The starting design is a 68-residue minibinder that lies with its third and fourth helices across the strands and loops of its target, a DUF3830 family protein from Eubacteriales.

Target sequence: MKKLKFTFHGKDLYADMLTEEAPLTCEAVEKACPFTTRWVHAKIVYNEVFCPTTIEGPKFRENPIPNVPGDIGFYDLPQCICCWHGDMKPLGAGNVFARFTPEQMAAFHEETVGMWEETGCPVTVDVVEEV

Starting binder: GMTNKEKGREILKEYLSLVENGENTEENKQKVSDKFLSVLSEKEIKELSQELVDEGDYELLEARKDIL

A model of the two together, with the target as the first chain:
């Protein structure tokens, strides 16, 4: 099973990649990994961090489902990966390619909610295989 | 004259003013988005993203993300 790994604050935090639902997006992300970017905490949508990328992914929304807490989306034109780590304002159909379990989301929220006040934290993104 | 990316930055600042005043309605967001897309190519939009990242201008970066 492929996992999306975020390394920041001296910790590794994981999400489950949706390789069946978004195979092209997952492939594009994996090919770009590992890479380092920065967390930016959104101030318009509650409990979202995003990181800018240069990844060239699908030009269409491969898995266009309404976003819910725990979802992780990839957006080609905006050039970002978005992580929703708690209660959020509902958004339209995104391109969801990974998802936190409830336990993973709780751990991620603990490390990211304070970034509302201090944004720009470096993060390393990688894809790892777990048996 | 201003480059397309410089025009894009001014459009994003216009959007930030709307957000600050609580005027970022879906209608106003769409108007700003349409204006932004009429001025910049996809290549220029993506180049602007990287420039804002390099500058650490996270406020404009979020504005750009929000209208796209």
């Amino acid at each position: 099973m492929k996992k999306l790994k975020f390394t920041f604050h001296g910790k590794d935090l994981y999400a489950d990649m949706l390789t069946e639902e978004a195979p092209l997006t997952c492939e594009a992300v994996e090919k770009a990994c590992p890479f380092t970017t920065r967390w930016v905490h959104a101030k318009i949508v509650y409990n979202e961090v995003f990181c800018p990328t240069t990844i060239e992914g699908p030009k269409f929304r491969e898995n266009p489902i309404p976003n819910v807490p725990g979802d992780i989306g990839f957006y080609d034109l905006p050039q970002c990966i978005c992580c929703w780590h708690g209660d959020m304002k509902p958004l339209g159909a995104g391109n969801v390619f990974a998802r936190f379990t409830p336990e993973q989301m709780a751990a991620f929220h603990e490390e990211t909610v304070g970034m509302w006040e201090e944004t720009g934290c470096p993060v390393t993104v990688d894809v790892v295989e777990e048996v | 004259g201003m480059t397309n990316k410089e025009k894009g930055r001014e459009i994003l600042k216009e959007y930030l003013s709307l957000v600050e005043n609580g005027e970022n309605t879906e209608e106003n967001k769409q108007k700003v988005s349409d204006k932004f897309l009429s001025v910049l190519s996809e290549k220029e939009i993506k180049e602007l993203s990287q420039e804002l990242v390099d500058e650490g201008d996270y406020e404009l970066l979020e504005a750009r993300k929000d209208i796209l």

All structures and binding outcomes described here are computed predictions, not measurements.

On binder helix 3, E42 pairs with target K59, K46 pairs with target E56 and D76, and V53 rests on target P52. On helix 4, Y58 lies against target V40, L61 and E62 meet target F50, and K65 forms a salt bridge with target E48. Each step makes replacements in the parent, the best design so far.

The first step, L61→V with R64→L in helix 4, gives a poorer predicted binder. Valine still reaches target F50 but loses P52. Leucine stays against target P78 but cannot supply arginine's hydrogen bonds to the backbone of target L77 and P78. Either loss could matter, and the parent stands.

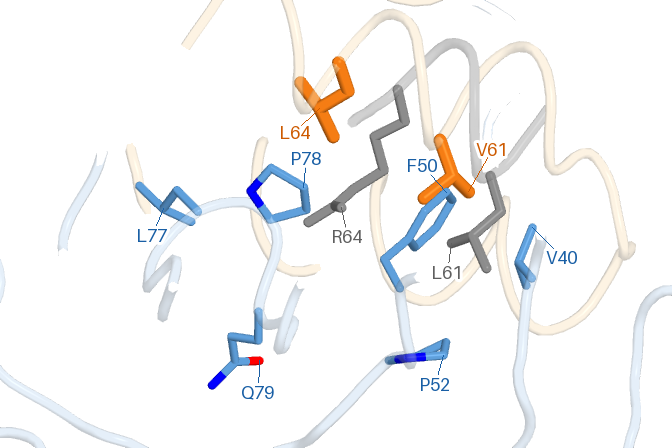
L61→V and R64→L near target F50, P52, L77 and P78, with old side chains gray, new ones orange and target residues blue. Dashes in these pictures mark polar contacts in a single prediction; the text follows the consensus of the predictions, so the two can differ.

Together, L61→I, E62→F and the C-terminal L68→M score far below the parent. The variant has no reliable modelled placement, so its contacts are unknown. Phenylalanine cannot reproduce the hydrogen bonds from E62 to the backbone of target K43 and I44, which is one possible cause.

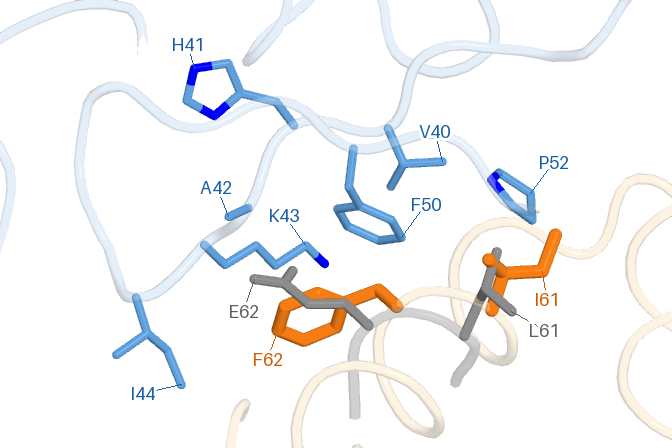
E62→F and L61→I, with target K43, I44, F50 and P52.

K65→H in helix 4 is predicted to be damaging. Histidine keeps the contacts with target F50, C80 and C82, but the salt bridge to target E48 becomes a hydrogen bond. This site probably prefers lysine's full positive charge at the end of a long aliphatic chain.

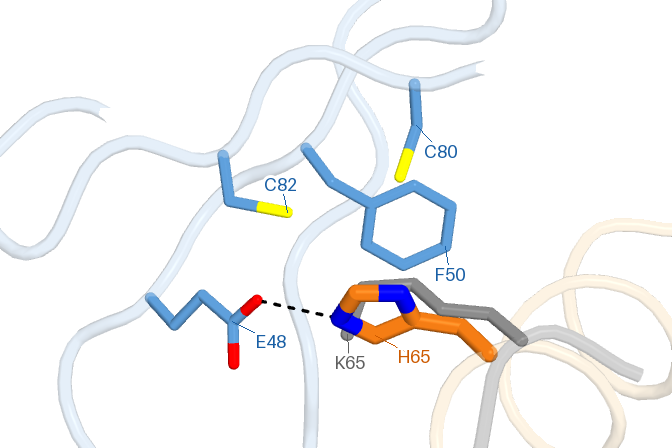
K65→H beside target E48, F50, C80 and C82.

The charge reversals K46→E, E62→K and D66→K are predicted to be strongly deleterious, and the binder can no longer be placed with confidence. In the parent's arrangement, E46 would face the acidic target residues E56 and D76, and K62 could not accept backbone hydrogen bonds. Both may contribute.

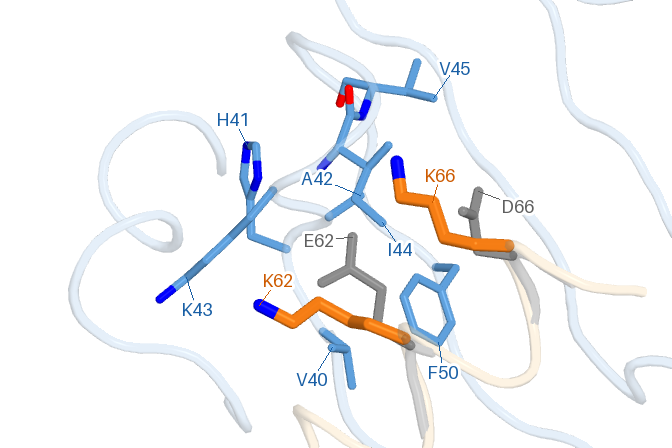
E62→K and D66→K laid onto the parent's pose, near target K43, I44 and V45.

With S49→K and E62→H, the design is a better predicted binder. On helix 3, serine only grazes target P78 and Q79, whereas lysine lies along target P52 and hydrogen bonds to Q79 and the T53 backbone. H62 keeps glutamate's neighbours and its bond to target K43, but not that to I44. Lysine's longer reach plausibly helps, though this step does not isolate it. Both replacements enter the parent.

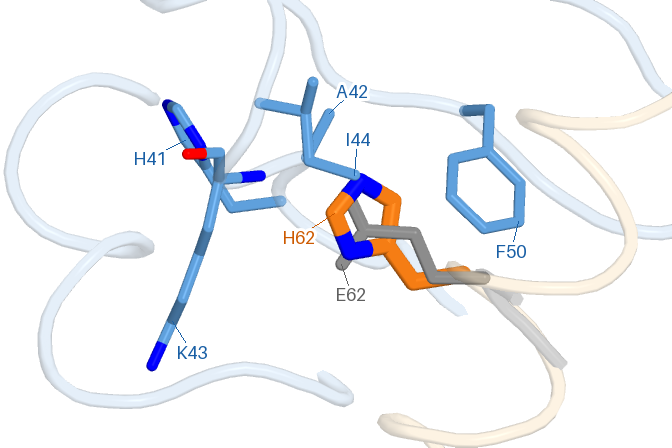
E62→H beside target A42, K43, I44 and F50.

I45→D in helix 3 is predicted to be neutral. Aspartate gives up most of isoleucine's contact with target L77, suggesting that this contact contributes little. The parent keeps I45.

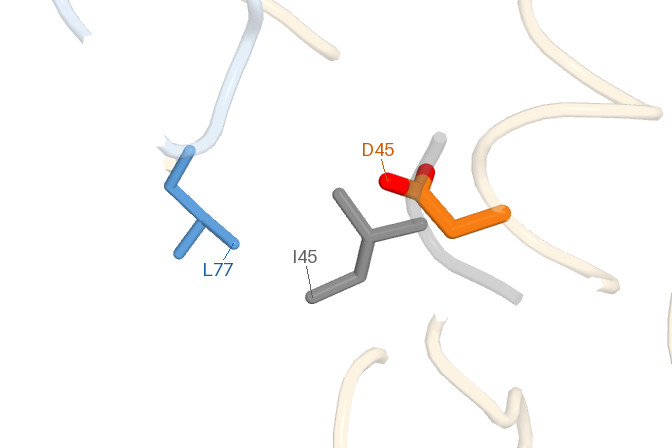
I45→D next to target L77.

V53→F, also in helix 3, is predicted to be beneficial. Valine touches only target P52, while the aromatic ring extends to the target strand residues T37 and R38. Binder L61 also gains contact with target P52. Broader burial of this surface is the likely reason, and F53 is carried forward.

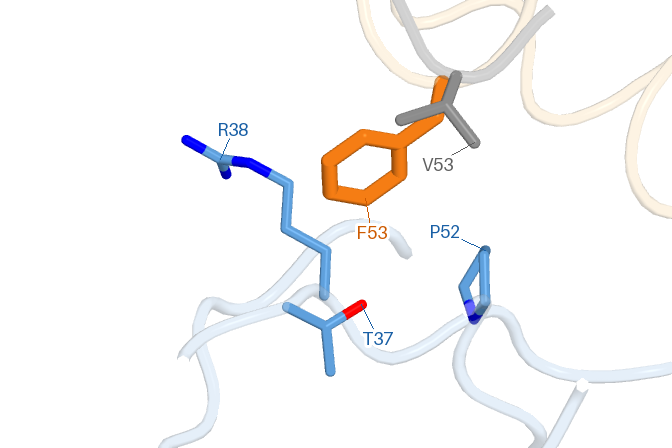
V53→F with target T37, R38 and P52.

Pairing I45→W with F53→Y scores below the parent. Both side chains keep their predecessors' partners, but binder E42 loses target L77 and K46 loses its salt bridge to target D76. Tryptophan's bulk may disturb these neighbours, although a cost from the tyrosine hydroxyl cannot be excluded.

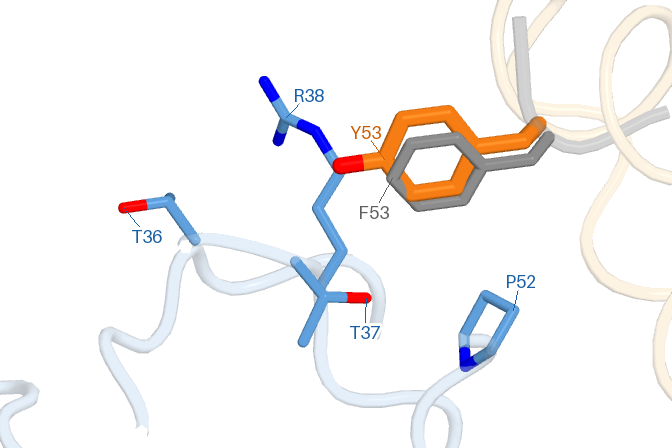
F53→Y with target T36, T37, R38 and P52.

K49→L and L61→E yield a much poorer predicted binder, with no dependable docked arrangement. Leucine cannot make the hydrogen bonds of K49, and glutamate would bring a charge to the nonpolar surface around target P52. Either could explain the result.

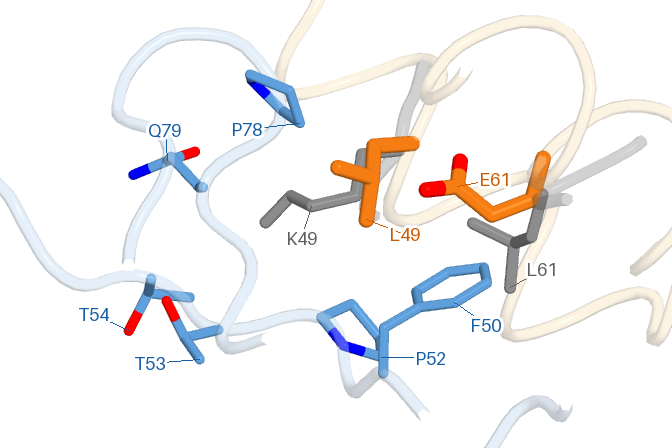
K49→L and L61→E, with target F50, P52, T53 and Q79.

The combination of E42→M and R64→H is predicted to be deleterious. Methionine removes an acid from the vicinity of target E56 and D76, but also removes the salt bridge to target K59. Histidine remains on target P78 without bonding to its backbone. Nonpolar contact apparently does not make up for the lost polar interactions.

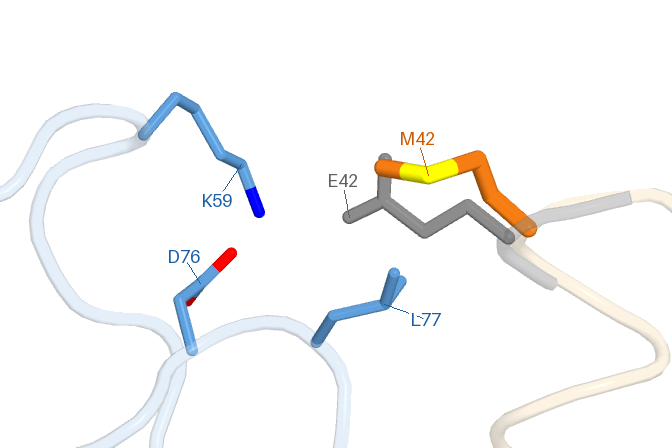
E42→M near target K59, D76 and L77.

I45→M with D66→I scores below the parent. M45 still meets target L77, and I66 on helix 4 still meets target I44, so their own contacts do not explain the drop. The effect may be indirect, as binder K46 loses both target L77 and its salt bridge to D76.

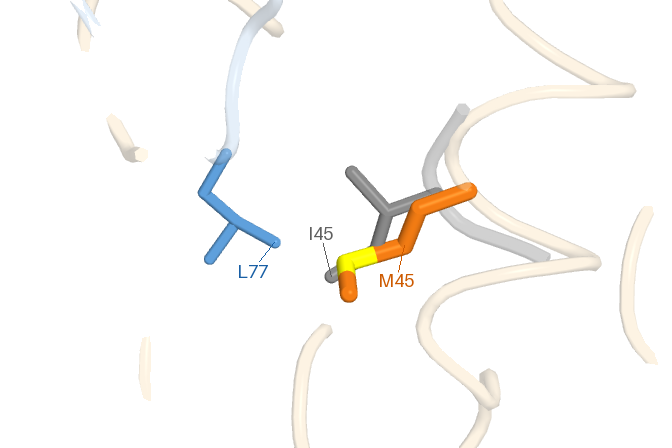
I45→M next to target L77.

E42→P, Q50→S and Y58→V are together predicted to be highly damaging. Tyrosine spans target R38, V40, T119 and G120, of which valine retains only T119. Proline forfeits the salt bridge to target K59, and S50 loses a marginal contact with target T54. The missing ring and charge pair are the likeliest causes.

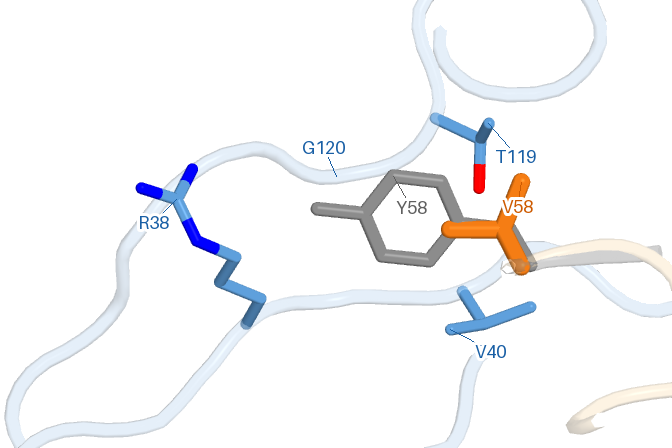
Y58→V with target R38, V40, T119 and G120.

In helix 4, H62→D, A63→V and D66→Y are jointly predicted to be advantageous. D62 keeps target A42 and F50 and the hydrogen bond to the K43 backbone, while V63 only brushes target I44. Y66 retains target I44, adds V45 and hydrogen bonds to K89. A ring with a polar tip seems well suited to these loops, but the credit cannot be divided. All three replacements join the parent.

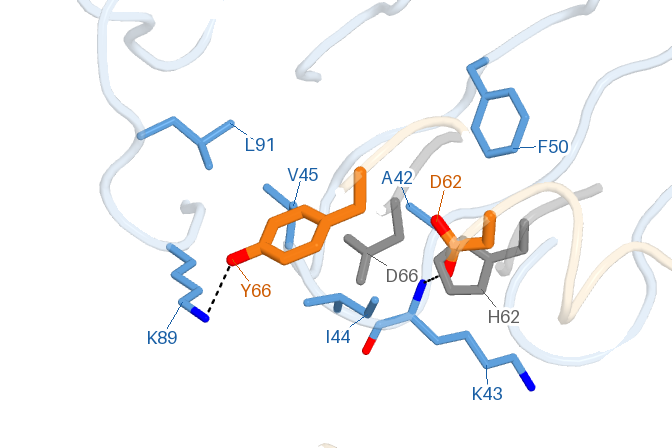
H62→D and D66→Y among target K43, I44, V45, F50 and K89.

The reversion K49→S scores far below the parent. Serine loses target P52 and the hydrogen bonds to T53 and Q79, leaving a faint contact with target P78. Binder R64 also loses its bond to the target L77 backbone. As a lone replacement, this supports the inference that lysine's reach and amino group matter here.

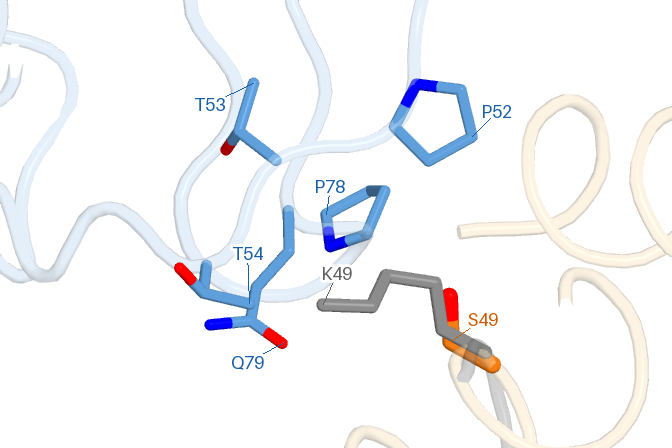
K49→S near target P52, T53, P78 and Q79.

E42→M with R64→V makes a far poorer predicted binder. Methionine touches target K59 but cannot pair with its charge, and valine hardly reaches target P78, losing the backbone bonds to L77 and P78. The salt bridge from binder K46 to target D76 also disappears. Since positions 42 and 64 again change together, their shares remain unresolved.

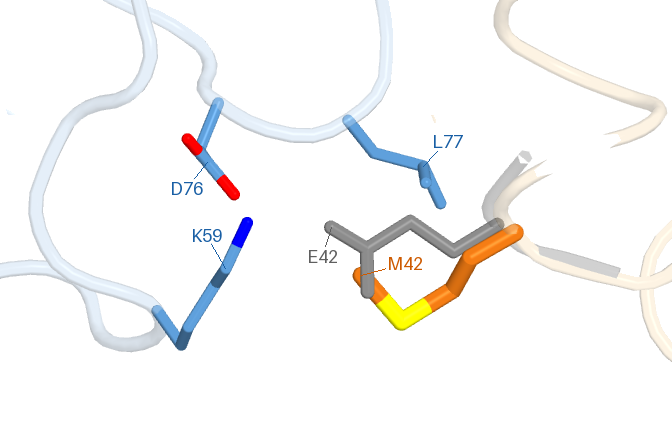
E42→M beside target K59, D76 and L77.

D62→E with L68→F is predicted to be deleterious. Glutamate adds contact with target K43 and I44, including a hydrogen bond to the I44 backbone. F68 keeps target P78, adds L77 and bonds through its own backbone to target R61. These added contacts do not explain the outcome, and the parent is retained.

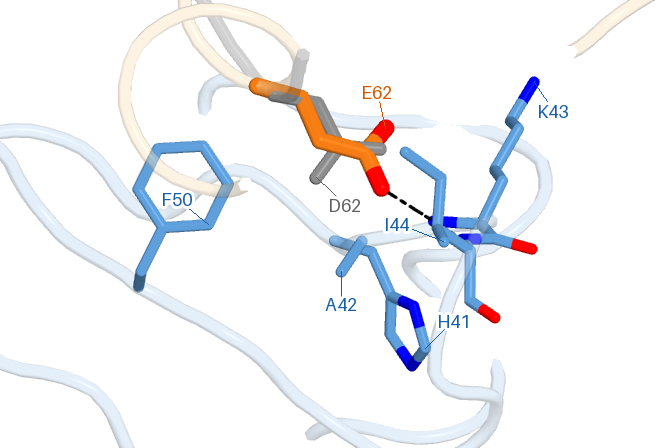
D62→E beside target A42, K43, I44 and F50.

The best design overall carries S49→K, V53→F, E62→D, A63→V and D66→Y. It is a far better predicted binder than the starting design, and its interface is modelled with confidence.

Final binder: GMTNKEKGREILKEYLSLVENGENTEENKQKVSDKFLSVLSEKEIKELKQELFDEGDYELLDVRKYIL

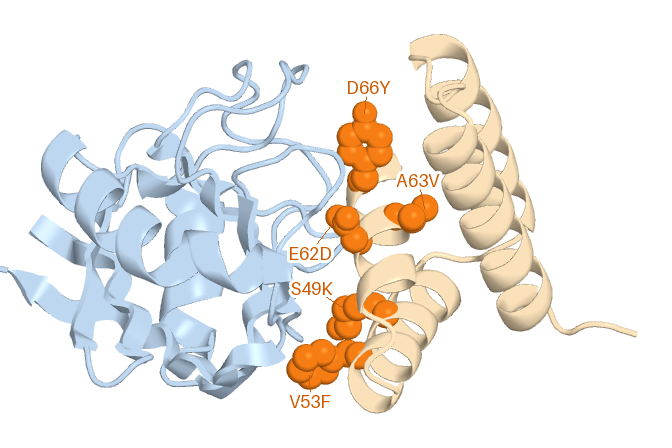
The final complex, with the target pale blue, the binder pale orange and side chains that differ from the start as orange spheres.

For this target, the predictions most directly favor three binder side chains: a lysine at 49 that reaches target T53 and Q79, a phenylalanine at 53 covering target T37, R38 and P52, and a lysine at 65 paired with target E48. Evidence from combined replacements also favors tyrosines at 58 and 66, leucine at 61 against target F50, a hydrogen bond acceptor such as aspartate at 62, and arginine at 64 for the backbone of target L77 and P78. Binder E42 and K46 appear best left complementary to target K59 and to target E56 and D76, respectively.

The predictions disfavor shortening these side chains, reversing their charges or exchanging their polar groups for hydrophobic ones. Binder position 45 tolerates aspartate, while larger residues there appear only in poorer predicted binders, and extra contacts alone do not ensure a predicted gain.